# A minibinder for a YlbF family regulator

The target is a YlbF family regulator from a Verrucomicrobiota bacterium.

Target sequence: MQSSIEESAIQKKTLELCESIVSHPDFQKLRGHVESFLQNSEARDQYNALVEQSQMLEHRQQTGGIITQEEVKSFEAQRESVLKDPAVSSFLTAQQEIQTIQQFIGSYVTKTFELGRTPSEDDFSGGSCGSGCGCH

Starting binder: MSARERLRAYGMIRMLAAVGRIAKQGLSAEEKERRAREVAVRMRRDFLASGEYSEEDINEVVAEMFKLMLRLLQYQ

Computed backbone of the complex, before any changes:
């Protein structure tokens, strides 16, 4: 068997897939949002302040203290303000969309190993029902 | 503030605090996912033990917090 030739073809197709991902305009836009957030000190400072507040509240709860309703409302107001910041919201949305792309690709690869054949769209429909389910 | 709103607020507090701790540890992506999963399991257990929230709401909030935790840790 020519396993090294098959591995070479797999490598070639994998790189072509990666090139398709990188060259897709939507992917580059999503990466731009991530990089813009990482370089935005004001947005990062707002996010870090929210993290510090959360750590203080968690620590108080772990040491037997009480988080008052006013403190919960204050945290929620700060969270809402931070998450409405366009740089923060764009970053979080971009991360979610990137994860969706990764999950789509990963599901096809995983299904291939499970089935021992190339998956079709039908192999993913109604995933919880399986092939023996009446919802064909 | 409704019970579901409080549940989400507490979930967010726990999630962000955990992100802050995990991000400081210089962990691999694999270890970050493991630590994030432990946080989610503990969060679910604590919320169930409180008796204040429905199991459906707890499962939804915990799943949301886990996904957000992983996204935030990817660049920290």
């Amino acid at each position: 068997m020519q396993s090294s030739i098959e591995e070479s073809a797999i490598q070639k197709k994998t790189l072509e897939l990666c090139e398709s991902i990188v060259s897709h305009p939507d992917f580059q836009k999503l990466r731009g949002h991530v990089e813009s957030f990482l370089q935005n000190s004001e947005a990062r400072d707002q996010y870090n302040a929210l993290v510090e507040q959360s750590q203080m509240l968690e620590h108080r709860q772990q040491t037997g203290g009480i988080i008052t309703q006013e403190e919960v409302k204050s945290f929620e107001a700060q969270r809402e303000s931070v998450l409405k910041d366009p740089a923060v919201s764009s970053f979080l949305t971009a991360q979610q969309e990137i994860q969706t792309i990764q999950q789509f690709i990963g599901s096809y690869v995983t299904k291939t190993f499970e089935l021992g054949r190339t998956p079709s769209e039908d192999d993913f429909s109604g995933g919880s029902c399986g092939s023996g389910c009446g919802c064909h | 503030m409704s019970a579901r709103e409080r549940l989400r607020a507490y979930g967010m507090i726990r999630m962000l605090a955990a992100v802050g701790r995990i991000a400081k540890q210089g962990l691999s992506a694999e270890e970050k996912e493991r630590r994030a999963r432990e946080v989610a399991v503990r969060m679910r257990r604590d919320f169930l033990a409180s008796g204040e929230y429905s199991e459906e709401d707890i499962n939804e909030v915990v799943a949301e917090m886990f996904k957000l935790m992983l996204r935030l840790l990817q660049y920290q």

Nothing here comes from a binding experiment; every structure and outcome is a computed prediction.

## The first helix and the tail

We begin with p.Leu16Phe and p.Arg21Ser in the binder's first helix. Leu16 rests on the target's Leu50 and Phe75, and Arg21 forms a salt bridge with its Glu58. Predicted binding is essentially unchanged, so we keep the starting design as the running best. The new ring meets the target's Tyr47, Leu50 and Arg79, while serine only grazes Gln55. Either the salt bridge matters little or the ring compensates.

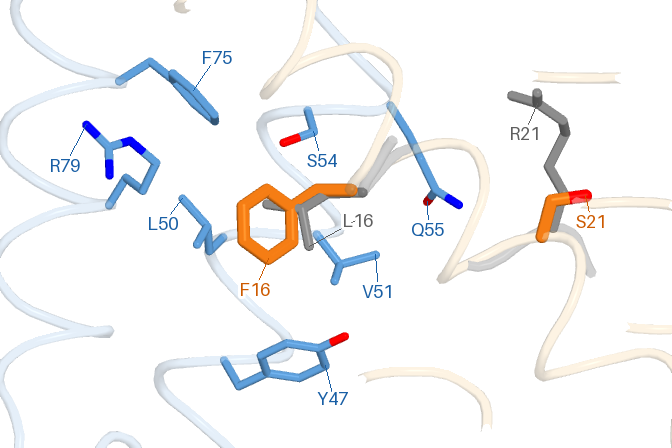
Binder mutations p.Leu16Phe and p.Arg21Ser near target Tyr47, Leu50, Gln55 and Arg79, with old side chains gray, new ones orange and target residues blue. Only one of the repeated predictions is pictured each time, with dashes for its possible hydrogen bonds; the description keeps to bonds found in a majority of the models.

Trial 2 combines p.Ala17Leu, p.Leu72Ile and p.Tyr75Phe. Ala17 sits against the target's Ser54, Gln55 and Glu58, its backbone hydrogen-bonded to Ser54. Leu72, in the third helix, touches target Tyr47 and Leu92; Tyr75, in the tail, touches target Val34, Leu38 and Gln95. Predicted affinity falls sharply. No reliable pose emerges, so we cannot single out a cause.

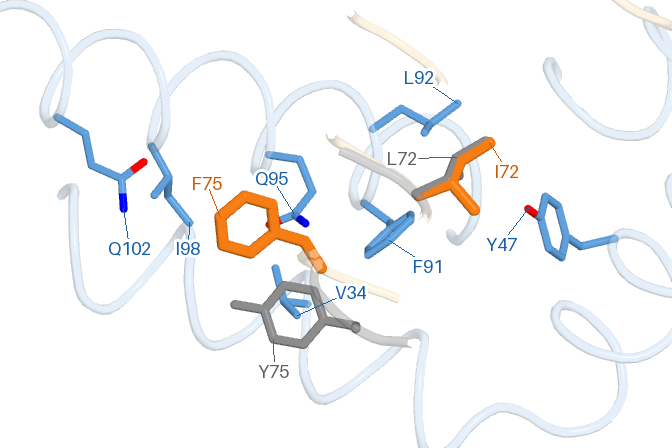
p.Tyr75Phe and p.Leu72Ile overlaid on the earlier pose, near target Val34, Tyr47, Leu92 and Gln95.

Next, p.Ala17Leu comes with p.Leu68Arg and p.Arg71Met. Leu68 has no steady partner, while Arg71 lies along the target's Gln95 and Gln96, hydrogen-bonding to the latter. Predicted binding is greatly reduced, and the binder's placement is uncertain. Leucine may be too large for alanine's close fit.

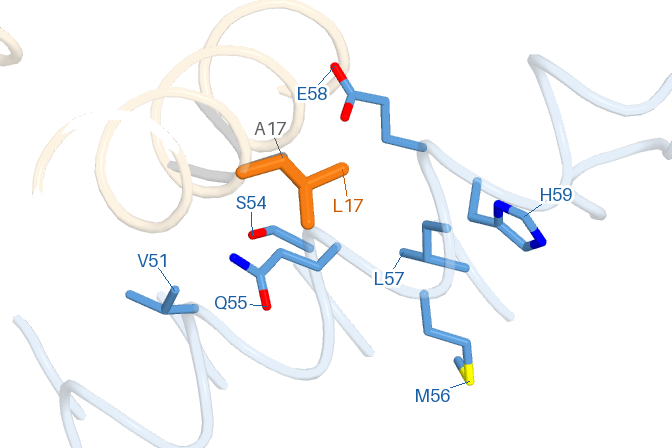
p.Ala17Leu overlaid on the earlier pose, near target Ser54, Gln55 and Glu58.

Trial 4 pairs p.Leu72Ile, at the contact with target Tyr47 and Leu92, with p.Gln74Ala, where glutamine brushes target Gln95 and Gln102. Predicted affinity falls steeply. Isoleucine hardly reaches leucine's partners, and alanine just skims Gln95. Isoleucine is equally greasy but branches nearer the backbone, so shape may matter here.

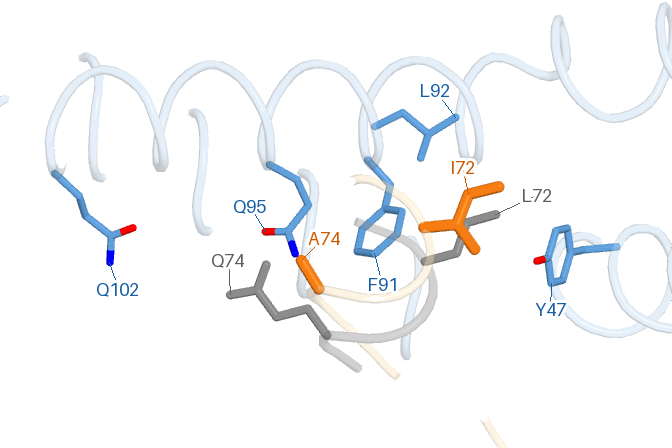
p.Leu72Ile and p.Gln74Ala beside target Tyr47, Leu92, Gln95 and Gln102.

Now take p.Ala17Leu with p.Gln76Tyr, which replaces a terminal glutamine hydrogen-bonded to the target's Tyr47. The result is a large fall in predicted affinity, without a dependable pose. Leucine at 17 has now accompanied three different sets of mutations with the same result, which strengthens our suspicion.

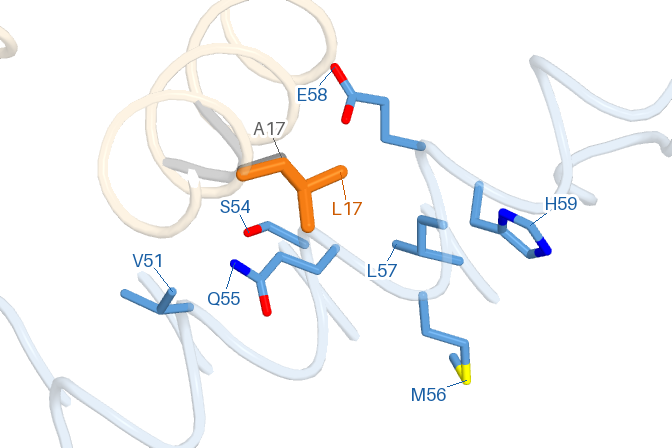
p.Ala17Leu superimposed on the earlier pose, beside target Val51, Ser54, Gln55 and Glu58.

Trial 6 makes p.Arg14His and p.Tyr75Phe. Arg14 only grazes the target's Glu58, and Tyr75 covers its Val34, Leu38 and Gln95. Predicted binding is much reduced. With no trustworthy pose, contacts cannot tell us whether the lost charge or the lost hydroxyl matters.

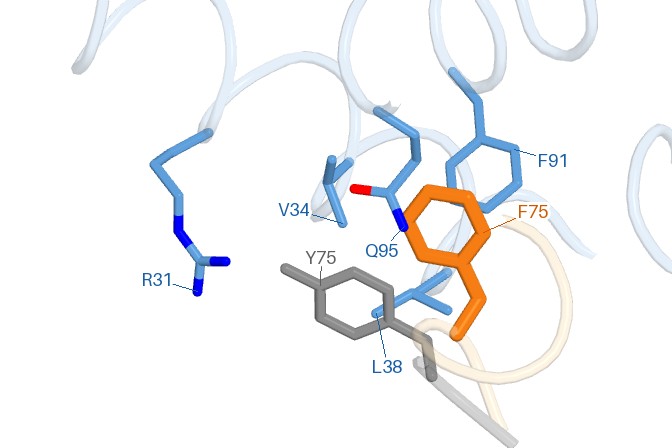
p.Tyr75Phe overlaid on the earlier pose, near target Arg31, Val34, Leu38 and Gln95.

Then come p.Arg14Gln, p.Ala17Gly and p.Leu72Met, at residues facing the target's Glu58, Ser54 and Leu92, respectively. Again predicted affinity falls a long way, and the complex is poorly defined. Glycine removes a packing methyl group and tends to loosen helices, though either companion could also be responsible.

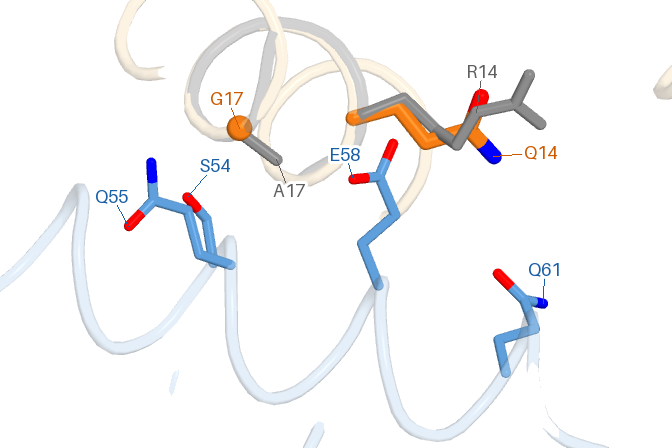
p.Ala17Gly and p.Arg14Gln overlaid on the earlier pose, near target Ser54, Gln55, Glu58 and Gln61.

Trial 8 applies p.Leu72Asn, p.Gln74Glu and p.Tyr75Pro to the stretch that meets target Tyr47, Leu92, Val34 and Gln95. Predicted binding is reduced. The pose shifts: asparagine and proline touch only lightly, and glutamate finds no steady partner. Binder Arg14 settles against target Glu58, but binder Met12 leaves target Phe75. Losing two large packing side chains probably loosens this end.

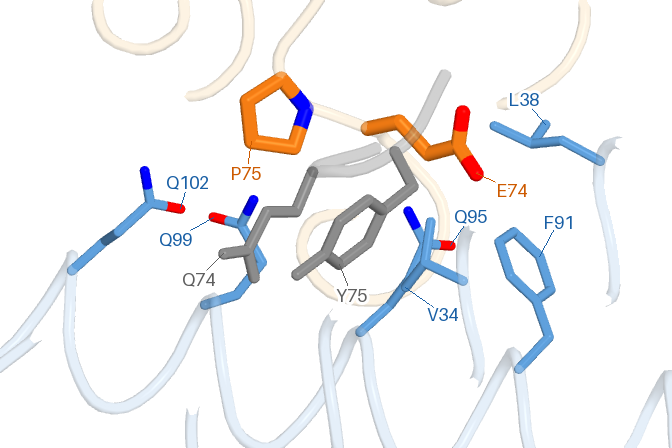
p.Tyr75Pro and p.Gln74Glu near target Val34, Gln95, Gln99 and Gln102, with the old binder overlaid on the new pose.

## The target's glutamines and their neighbours

Trial 9 brings p.Asp46Tyr and p.Arg71Ala. Asp46, in the second helix, has no regular contact; Arg71 hydrogen-bonds to the target's Gln96. Predicted binding is improved, and this becomes the running best. Tyrosine hydrogen-bonds to target Gln61. Alanine still packs against target Gln95 and Gln96 and gains a backbone hydrogen bond to Gln95, while binder Leu68 now reaches Gln96. A shorter side chain may let the helices approach, but the two mutations share the credit.

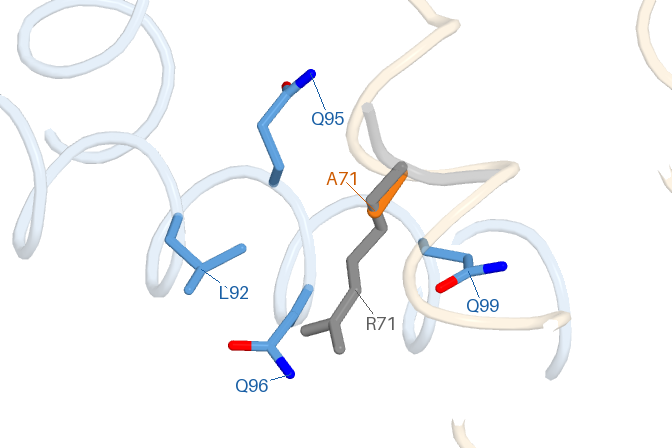
p.Arg71Ala beside target Leu92, Gln95, Gln96 and Gln99.

On that design we try p.Met12Leu and p.Ala71Gly. Met12 lies on the target's Phe75 and Arg79, Ala71 on its Gln95 and Gln96. Predicted affinity holds about level, and neither mutation is kept. Leucine retains methionine's partners. Glycine loses the packing but preserves the backbone hydrogen bond, suggesting that close approach matters more than the methyl group.

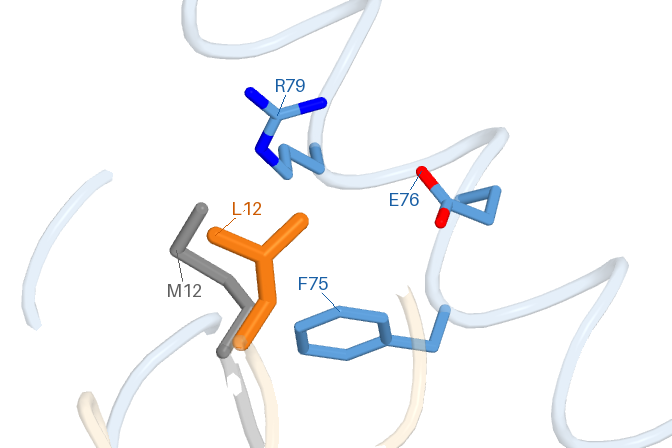
p.Met12Leu beside target Phe75, Glu76 and Arg79.

Trial 11 makes p.Arg14Asn, p.Val19Tyr and p.Tyr75Gln. Arg14 skims target Glu58 and Gln61, and Val19 skims target Tyr47. Tyr75 now hydrogen-bonds to the target's Arg31 while packing against its Val34 and Gln95. Predicted binding is severely reduced, leaving no convincing pose. Losing the tail's ring may hurt, as may crowding at 19.

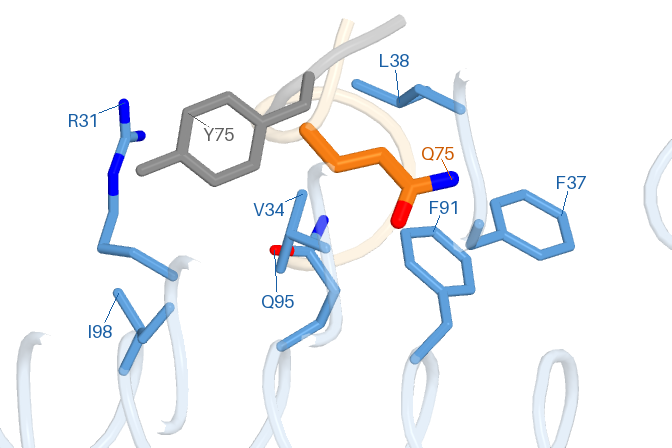
p.Tyr75Gln overlaid on the earlier pose, near target Arg31, Val34 and Gln95.

Consider next p.Gly20Ala and p.Lys67Gln. Gly20 scarcely meets the target's Val51 and Gln55, and Lys67 scarcely meets its Gln99 and Gln103. Predicted affinity rises, and both mutations join the running best. Alanine packs against target Gln55 and may steady the helix, while glutamine hydrogen-bonds to target Gln103. Binder Leu16 and Ala71 pick up contacts, although Ala17 and Leu72 lose some. Two glancing contacts have become definite ones, which probably helps.

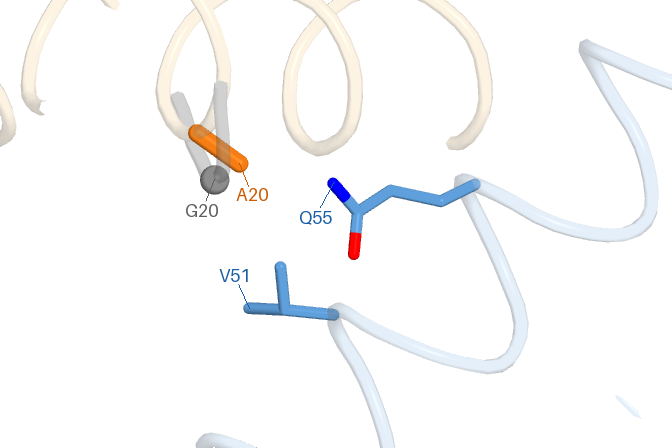
p.Gly20Ala beside target Val51 and Gln55.

## Around the target's Val72, Phe75 and Ser54

Trial 13 changes three first-helix residues: p.Ala9Val, p.Tyr10Leu and p.Met12Phe. Ala9 touches the target's Glu76, Tyr10 its Ile67 and Val72, and Met12 its Phe75 and Arg79. Predicted binding is improved, so all three are carried forward. Valine adds a contact with target Val72, and the other two keep their partners. Binder Leu16 trades target Phe75 for Val51, Ala17 regains its packing on target Ser54, and Leu72 reaches target Phe91. Together, the mutations seem to fit this largely hydrophobic patch more closely.

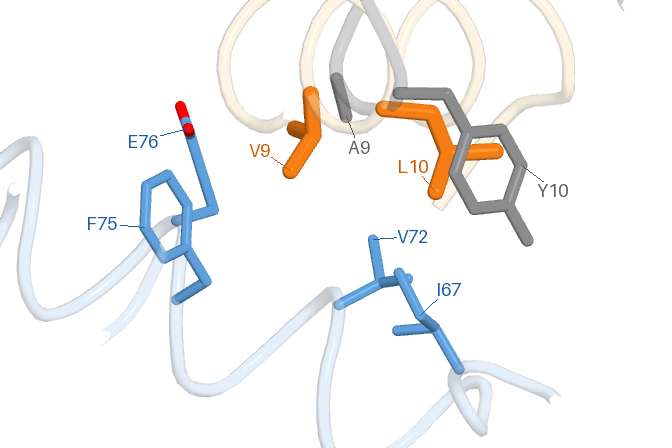
p.Ala9Val and p.Tyr10Leu beside target Ile67, Val72, Phe75 and Glu76.

We follow with p.Ile13Asp, p.Tyr46Asn and p.Leu72Ala. Ile13 nestles among the target's Ser54, Leu57 and Phe75; Tyr46 bonds to its Gln61; Leu72 rests on its Phe91 and Leu92. Predicted affinity falls heavily, and no pose can be trusted. Burying a charge among hydrophobic groups is probably costly, though the other two mutations also shorten contacting side chains.

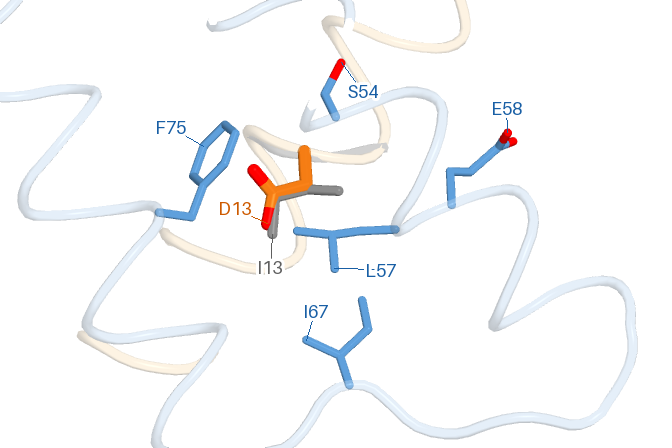
p.Ile13Asp overlaid on the earlier pose, near target Ser54, Leu57 and Phe75.

Trial 15 introduces p.Phe12Gln, p.Val62Phe and p.Ala71Asn. Phe12 covers target Phe75 and Arg79, Val62 has no steady partner, and Ala71 fits against target Gln95, Gln96 and Gln99. Predicted binding is strongly reduced, with the placement unresolved. Methionine, leucine and phenylalanine all serve at 12, so glutamine may be too polar, but its effect is not isolated.

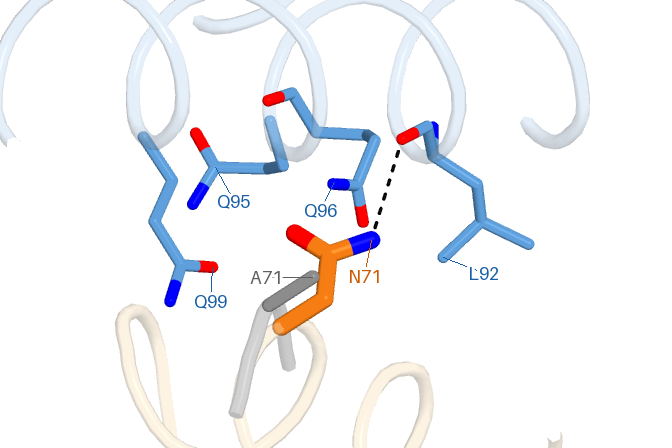
p.Ala71Asn beside target Leu92, Gln95, Gln96 and Gln99.

Now we have p.Leu10Ala, p.Leu16His and p.Ala20Gln. Leu10 contacts the target's Ile67 and Val72, Leu16 its Tyr47, Leu50, Val51 and Ser54, and Ala20 its Gln55. There is a steep fall in predicted affinity and no credible pose. Shrinking one leucine and making another polar plausibly weakens two hydrophobic contacts at once.

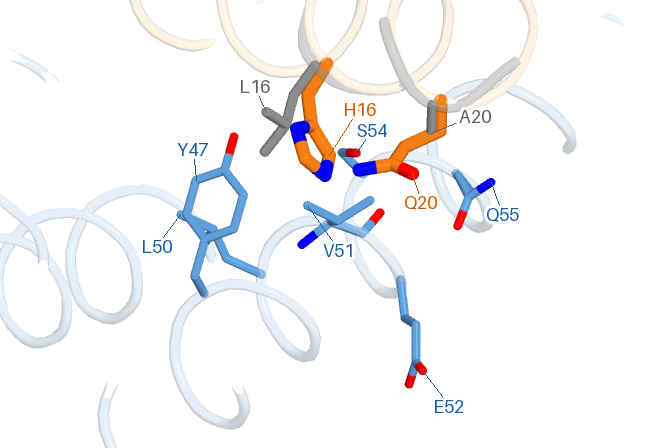
p.Leu16His and p.Ala20Gln overlaid on the earlier pose, near target Tyr47, Leu50, Val51 and Gln55.

Trial 17 pairs p.Phe12Leu, at the contact with target Phe75 and Arg79, with p.Ala63Glu, where alanine has no lasting contact. Predicted binding is practically unchanged, and the running best stands. Leucine keeps only Arg79, glutamate finds no partner, and binder Leu16 and Leu72 shed some packing. Position 12 apparently does not need a ring.

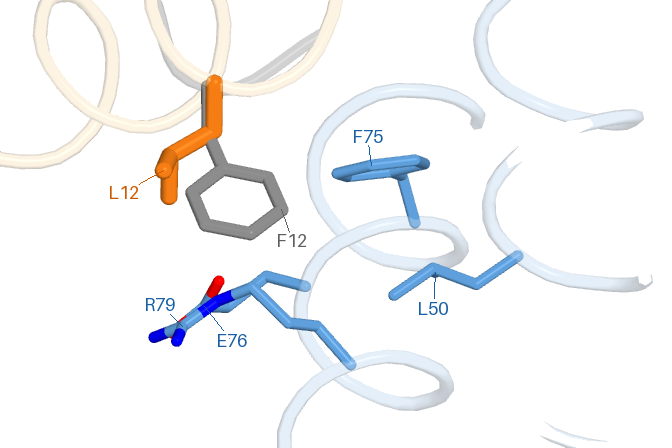
p.Phe12Leu beside target Leu50, Phe75 and Arg79.

## The target's Tyr47, Leu92 and Glu58

Trial 18 makes p.Leu16Ile, p.Leu72Asp and p.Gln76Arg. Leu16 spans target Tyr47, Leu50, Val51 and Ser54, Leu72 touches target Phe91 and Leu92, and Gln76 now lacks a steady partner. Predicted affinity falls. Isoleucine loses target Tyr47, which arginine only brushes, and aspartate turns to hydrogen-bond with target Gln95. Binder Tyr75 gains target Val34, but binder Phe12 and Ala20 lose packing, and Ala71 loses its backbone bond. The new polar bonds apparently cannot repay these losses.

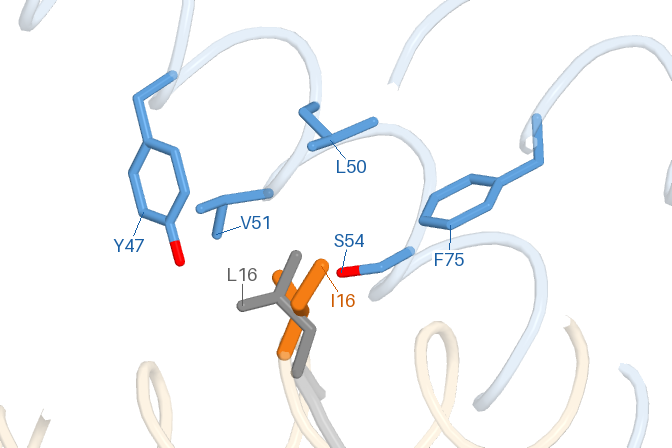
p.Leu16Ile beside target Tyr47, Leu50, Val51 and Ser54.

Trial 19 combines p.Arg14Tyr and p.Ala17Arg. Arg14 now hydrogen-bonds to the target's Gln61, and Ala17 lies close against its Ser54, Gln55 and Glu58. Predicted binding is drastically reduced, and no clear pose forms. Arginine might seem a good partner for Glu58, but position 17 probably lacks the room, and losing Arg14 may add to the cost.

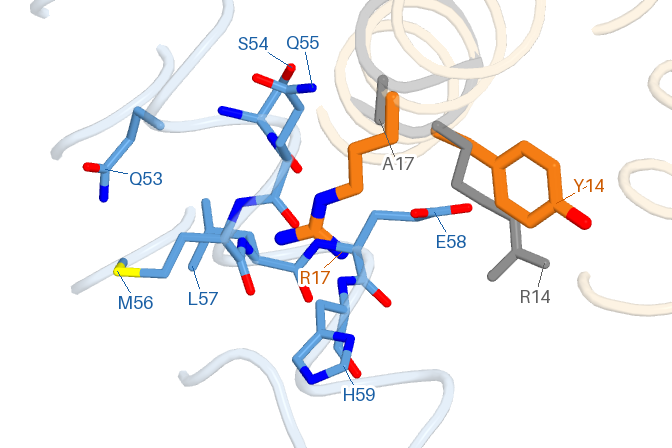
p.Ala17Arg and p.Arg14Tyr overlaid on the earlier pose, near target Ser54, Gln55 and Glu58.

## The whole interface

The overall best is the design from trial 13, carrying p.Ala9Val, p.Tyr10Leu, p.Met12Phe, p.Gly20Ala, p.Asp46Tyr, p.Lys67Gln and p.Arg71Ala. Its predicted binding is greatly improved over the start, and its interface is modelled with confidence.

Final binder: MSARERLRVLGFIRMLAAVARIAKQGLSAEEKERRAREVAVRMRRYFLASGEYSEEDINEVVAEMFQLMLALLQYQ

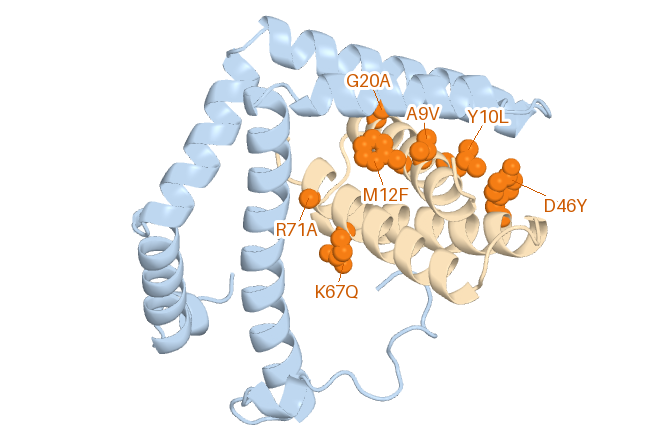
The final complex, with the target pale blue, the binder pale orange and side chains that differ from the start as orange spheres.

So what does this target want? Every trial changes several residues, so these preferences are inferences. The predictions favor a hydrophobic face on the binder's first helix: Val9 and Leu10 around target Val72, a sizeable nonpolar residue at 12, Ile13 against target Leu57 and Phe75, and Leu16 against target Leu50 and Val51. They favor alanine at binder positions 17, 20 and 71, where the helices come close, and Leu72 against target Phe91 and Leu92.

Around that packing, they favor polar partners: binder Arg14 and Tyr46 for target Gln61, and binder Gln67 for target Gln103. The salt bridge from binder Arg21 to target Glu58 persists but may be dispensable.

The predictions argue against bulk or glycine at binder position 17, and against polar or charged groups at 12, 13 and 16. They also counsel keeping binder Arg14, Leu72 and Tyr75, although Tyr75 is not among the final design's firm contacts. Every trial that replaces one of these three reduces predicted binding, even when the substitution looks conservative.